The target is a WXG100 family type VII secretion target from Serinicoccus.

Target sequence: MCDDGTGTHEMVPNPRKERLRTTLTHLAPDLEALRTAFDPAERAMSAGAWTGRPADRFGDGLSARARRLGRAAEQAREQLLEELAAEPEEVRRCETLGGAPFFPLSTPPLGSGG

Starting binder sequence: KSAISAISEVKEELKELLDEAKKLGGLSPQENKKLEAILRRLDEYLAFLKEEKAEAEKKKEKKK

All structures and effects described here come from computational prediction, and none has been confirmed by experiment.

Step 1 takes the starting binder as the template, meaning the best design so far, and changes Leu35 to Phe and Glu55 to Ser in its second helix. Leu35 rests on target Ala37 and Phe38, while Glu55 only grazes target Gly98. Predicted affinity stays about the same, so the template stands. Phe35 also reaches target Leu34, but the extra hydrophobic contact brings no evident benefit.

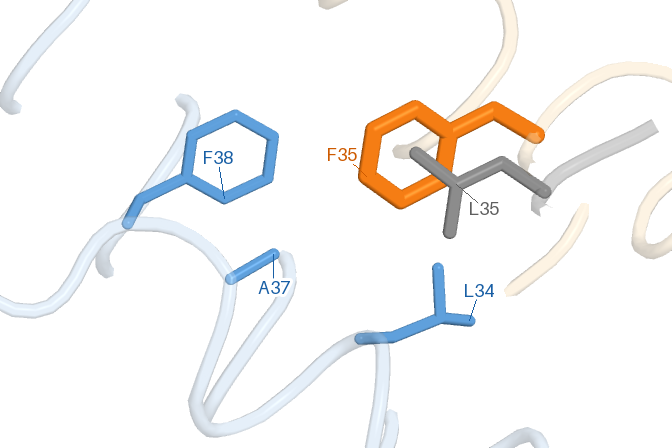
Leu35 to Phe beside target Leu34, Ala37 and Phe38, with the old side chain gray, the new one orange and target residues blue. In every panel, a dashed line is a polar contact in that particular model; some don't hold up in repeat predictions, and the text doesn't count them.

Step 2 changes Glu13 to Asp and Leu14 to Ile in the first helix. Glu13 forms a salt bridge with target Arg68 and touches Leu69; Leu14 meets target Leu34, Phe38 and Leu69. No real change in binding is predicted, and the template remains. Asp13 loses the bridge and Ile14 loses Phe38, suggesting that neither contact is essential.

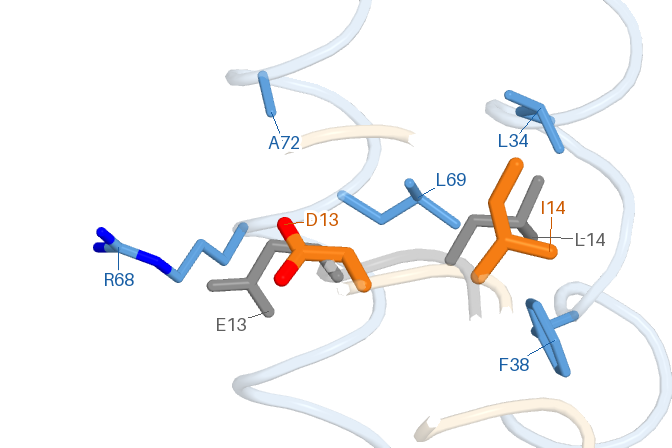
Glu13 to Asp and Leu14 to Ile, with target Leu34, Phe38, Arg68 and Leu69.

Step 3 changes Leu42 to Tyr and Tyr45 to Met in the second helix. Leu42 hardly reaches target Leu27, whereas Tyr45 lies against target Thr23, Leu27 and Leu105. The pair is predicted to impair binding and is dropped. Tyr42 contacts target Leu27, Asp30 and Leu34, and Met45 contacts target His26 and Leu27. A large ring at 42 may crowd the helices, though the two changes cannot be separated.

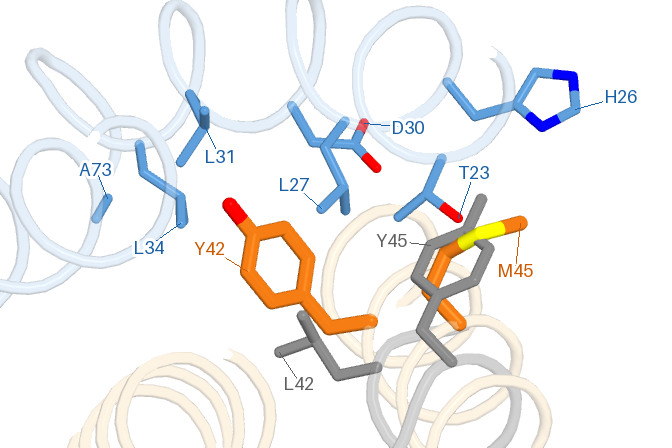
Leu42 to Tyr and Tyr45 to Met, with target Thr23, His26, Leu27, Asp30 and Leu34.

Step 4 changes Ala3 to Lys and Leu24 to Glu, at opposite ends of the first helix. Ala3 touches target Gln79 and Leu80 and makes a backbone hydrogen bond to Glu83; Leu24 sits against target Trp50 and Phe58. Affinity is expected to hold level, leaving the template in place. Lys3 forms a salt bridge with target Glu83, while Glu24 keeps Phe58 but loses Trp50. The effects may cancel, or both may be small.

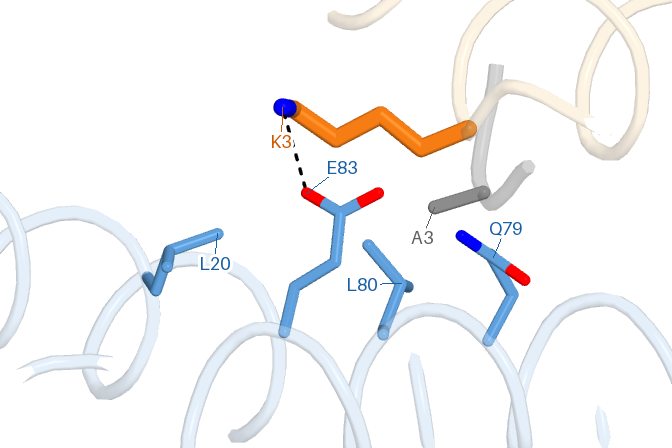
Ala3 to Lys, with target Gln79, Leu80 and Glu83.

Step 5 changes Ser2 to Lys in the N-terminal loop and Glu31 to Leu in the second helix. Ser2 skims target Gln79 and Glu83, and Glu31 touches target Pro40. The prediction is essentially unchanged, and neither is kept. Lys2 contacts target Gln79 and makes a backbone hydrogen bond to Glu83, while Leu31 meets target Phe38. These peripheral positions seem tolerant.

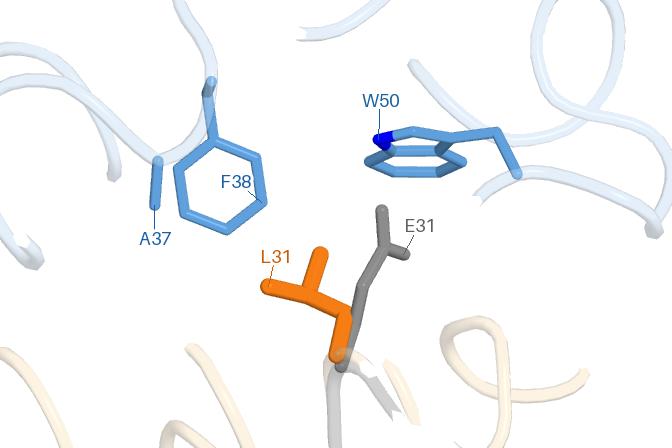
Glu31 to Leu near target Ala37, Phe38 and Trp50, with the old binder laid onto the new pose.

Step 6 changes Ile38 to Trp and Arg41 to His in the second helix. Ile38 lies against target Asp30 and Leu34; Arg41 forms a salt bridge with that same Asp30 and touches target Leu105. The result is a predicted loss, so the template stays. Trp38 keeps the old partners, but His41 contacts only target Pro109. Shorter and mostly uncharged, histidine is a poor partner for aspartate. The missing bridge is a likely cause, though the bulk of Trp38 may contribute.

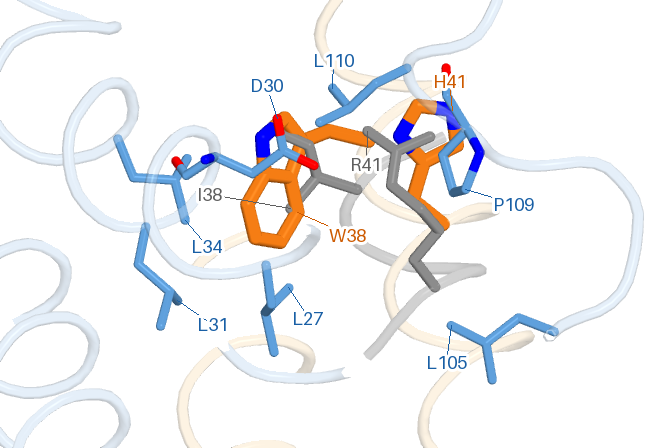
Ile38 to Trp and Arg41 to His, with target Asp30, Leu34, Leu105 and Pro109.

Step 7 changes Ser2 to Phe and Phe48 to Thr. Ser2 has only its faint contacts with target Gln79 and Glu83, while Phe48, in the second helix, leans on target Arg19 and Pro104. Predicted binding hardly moves, and the template is retained. Phe2 stays marginal and Thr48 has no stable partner, so the ring at 48 appears dispensable.

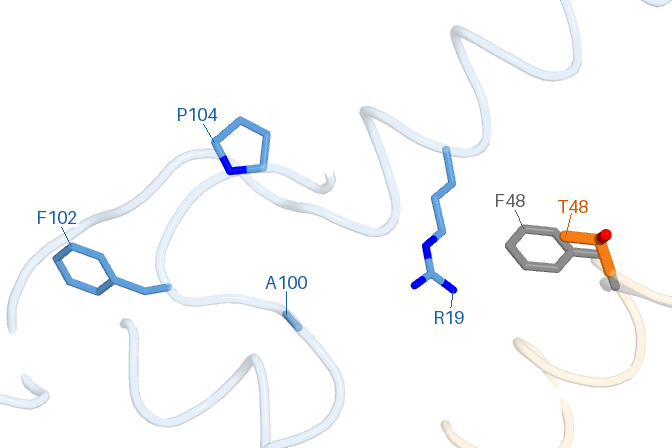
Phe48 to Thr, with target Arg19 and Pro104.

Step 8 changes Leu49 to Lys and Glu52 to Tyr, further along the second helix. Leu49 brushes target Leu20, and Glu52 forms a salt bridge with target Arg19. Neither gain nor loss is predicted, and the pair is set aside. Lys49 pairs with target Glu83, while Tyr52 contacts target Arg16 and Leu97. One salt bridge may simply compensate for the other.

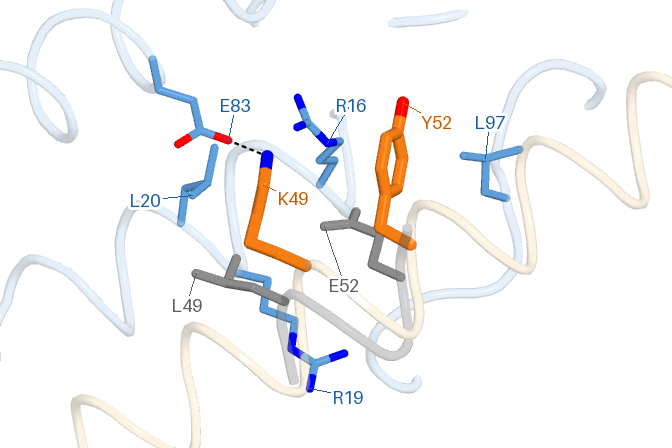
Leu49 to Lys and Glu52 to Tyr, with target Arg16, Arg19, Leu20, Glu83 and Leu97.

Step 9 changes Glu13 to Gly and, again, Leu35 to Phe. The template's Glu13 contacts target Arg68 and Leu69, and its Leu35 contacts target Ala37 and Phe38. Expected affinity is much as before, so nothing carries forward. Gly13 scarcely reaches target Leu69, and Phe35 meets target Leu34 and Ala37. Together with step 2, this suggests the side chain at 13 contributes little.

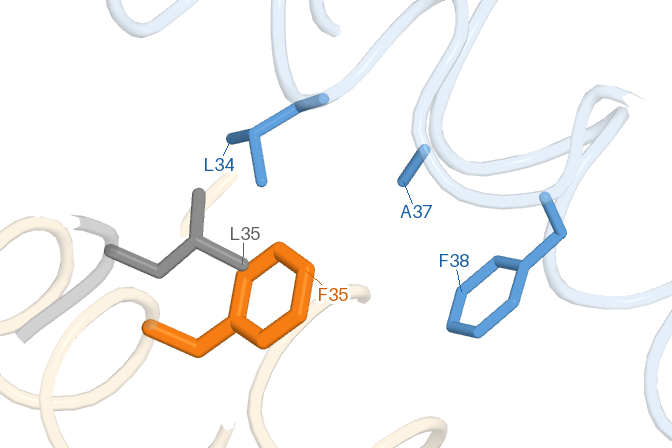
Leu35 to Phe, with target Leu34, Ala37 and Phe38.

Step 10 changes Leu14 to Tyr and Leu42 to Ile, one in each helix. Leu14 sits among target Leu34, Phe38 and Leu69, and Leu42 just brushes target Leu27. This pair is expected to enhance affinity and becomes the template. Tyr14 keeps the same partners, while Ile42 lightly touches target Leu27 and Leu34. Elsewhere, binder Glu13 gains a salt bridge to target Arg65. An aromatic ring may fill the hydrophobic patch better than leucine, but Ile42 could share the credit.

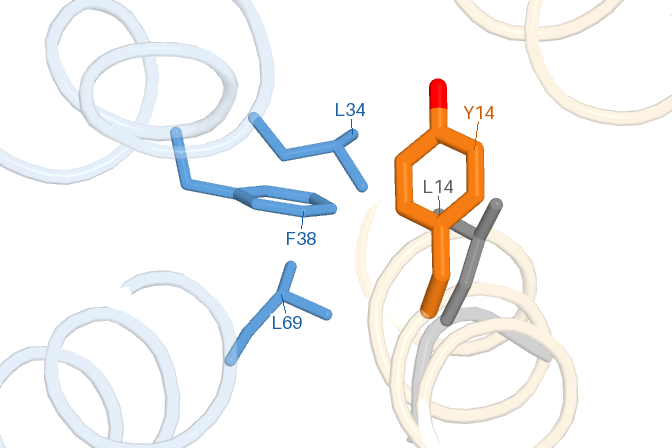
Leu14 to Tyr, with target Leu34, Phe38 and Leu69.

Step 11 changes Leu17 to Asn and Glu31 to Ala. Leu17, in the first helix, now nestles among target Phe38, Phe58, Arg65 and Leu69, while Glu31 touches target Pro40. A large loss of affinity is predicted, and both are discarded. The binder shifts, with Asn17 hydrogen bonding to target Asp30 and the backbone of His26, and Ala31 ending up near target Gln79, Leu80 and Glu83. A polar amide probably cannot satisfy the hydrophobic site that Leu17 occupies. Position 31, which accepts leucine in step 5, is the less likely cause.

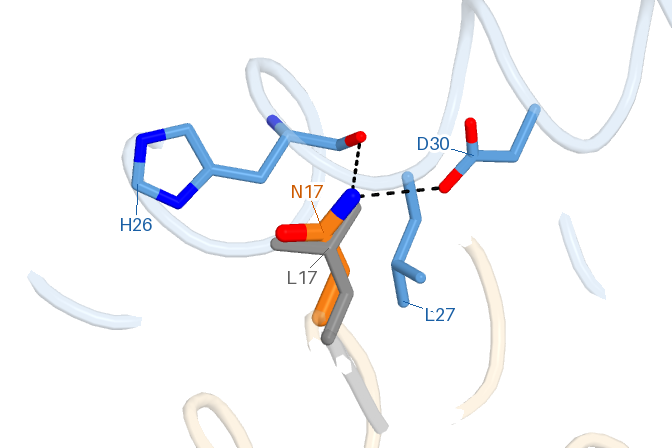
Leu17 to Asn near target His26, Leu27 and Asp30, with the old binder laid onto the new pose.

Step 12 changes Glu13 to Met and Tyr14 to Phe. Glu13 forms salt bridges with target Arg65 and Arg68 and touches Leu69; Tyr14 contacts target Leu34, Phe38 and Leu69. Binding is predicted to stay comparable, and the template holds. Met13 lies along target Arg68, Leu69 and Ala72, and Phe14 keeps the tyrosine's partners. The hydroxyl at 14 therefore seems unnecessary.

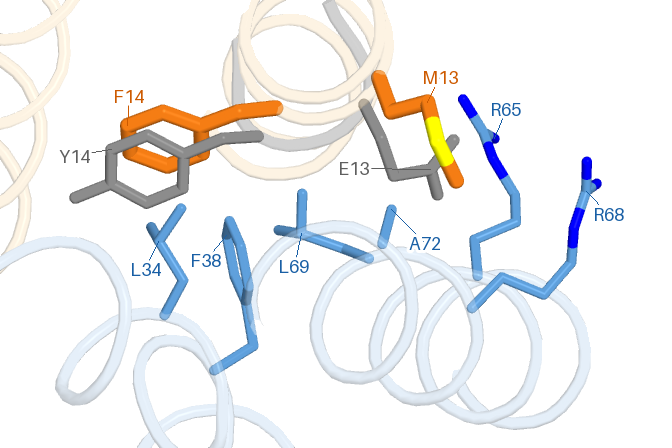
Glu13 to Met and Tyr14 to Phe, with target Leu34, Phe38, Arg65, Arg68, Leu69 and Ala72.

Step 13 changes Glu13 to Asn and Arg41 to Ile. Both old residues form salt bridges, Glu13 with target Arg65 and Arg68, and Arg41 with target Asp30. The pair is expected to reduce affinity sharply and is rejected. No reliable bound arrangement emerges, so new contacts cannot be read. Since position 13 tolerates Asp, Gly and Met, suspicion falls on losing Arg41, as in step 6, though removing charges from both helices together may also matter.

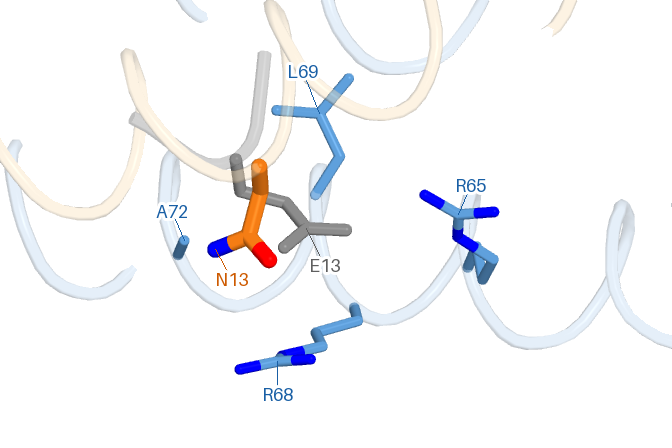
Glu13 to Asn, with target Arg65, Arg68, Leu69 and Ala72.

Step 14 changes Leu17 to Met and Tyr45 to Asn. Leu17 contacts target Phe38, Phe58, Arg65 and Leu69, and Tyr45 spreads over target Thr22, Thr23, His26, Leu27 and Pro104. The outcome is a predicted gain, making this the new template. Met17 trades target Phe58 for Ala66 and keeps its other partners, while Asn45 retains only target Thr23 and Leu27. Flexible, nonpolar methionine may fit the site better, or a smaller residue at 45 may let the helix settle closer. The step does not distinguish these explanations.

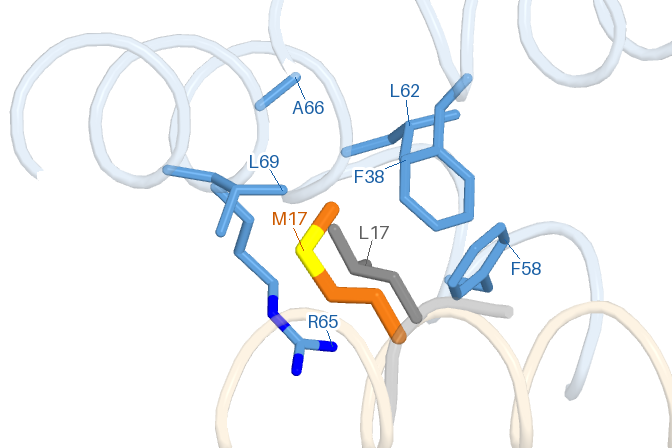
Leu17 to Met, with target Phe38, Phe58, Arg65, Ala66 and Leu69.

Step 15 changes Ala21 to Leu in the first helix and Ile38 to Arg in the second. Ala21 touches target Phe58, and Ile38 touches target Asp30. Predicted affinity is about equal, so the template is kept. Leu21 adds target Phe38, Ala41 and Trp50, and Arg38 touches target Ala33 and forms a salt bridge with Asp30. Contacts lost elsewhere, including the bridge from binder Glu16 to target Arg65, may offset these additions.

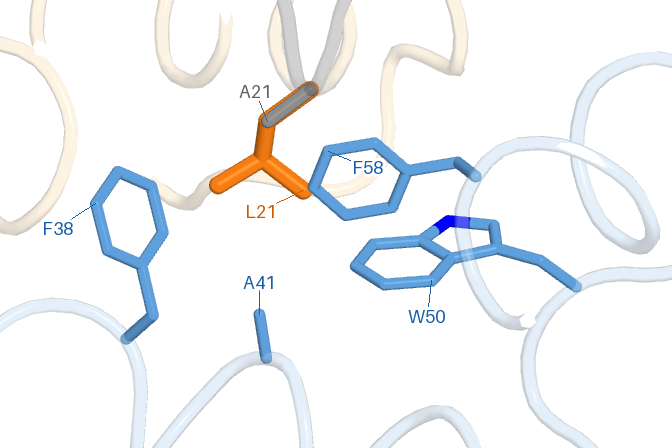
Ala21 to Leu, with target Phe38, Ala41, Trp50 and Phe58.

Step 16 changes Ser2 to Thr and Glu20 to Tyr. Ser2 is barely in reach of target Gln79 and Glu83, while Glu20, in the first helix, rests on target Phe58 and forms a salt bridge with Arg65. These changes are predicted to impair binding and are not adopted. Thr2 remains marginal, and Tyr20 loses the bridge and only grazes target Phe58. Because position 2 tolerates Lys and Phe, the lost charge pair is the likelier cause.

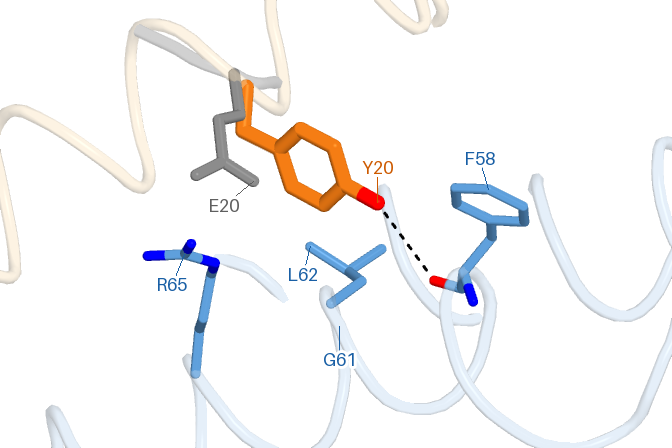
Glu20 to Tyr near target Phe58, Leu62 and Arg65, with the old binder laid onto the new pose.

The best design is the template from step 14, carrying Leu14 to Tyr, Leu17 to Met, Leu42 to Ile and Tyr45 to Asn. It shows a large predicted gain over the start, and its interface is modelled with confidence.

Final binder sequence: KSAISAISEVKEEYKEMLDEAKKLGGLSPQENKKLEAILRRIDENLAFLKEEKAEAEKKKEKKK

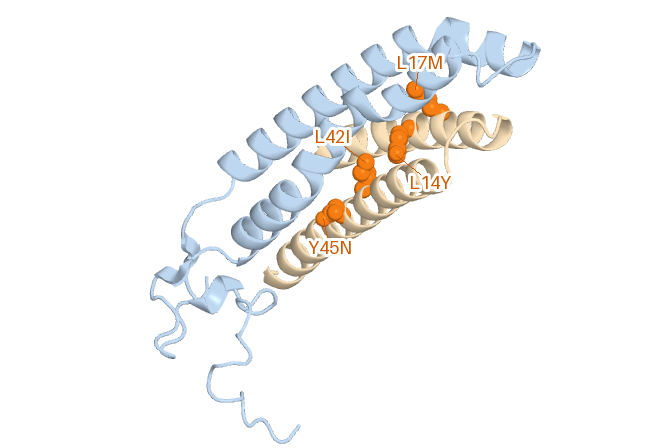
The whole final complex, with the target pale blue, the binder pale orange and side chains that differ from the start as orange spheres.

For this target, the predictions favor a hydrophobic center on the binder's first helix: an aromatic residue at 14 against target Leu34, Phe38 and Leu69, and methionine, or else leucine, at 17 beside target Phe38 and Leu69. They also favor keeping two charge pairs, binder Glu20 with target Arg65 and binder Arg41 with target Asp30. On the second helix, the preferred design has modestly sized Ile42 and Asn45 facing target Leu27. Since every change is tested in a pair, these assignments remain inferences.

The predictions argue against a polar residue at binder position 17, against removing the charge at 20 or 41 and, more tentatively, against large rings at 38 or 42. Binder positions 2, 13, 35 and 48 appear more forgiving, and extra contacts around the edges do not by themselves bring a predicted gain.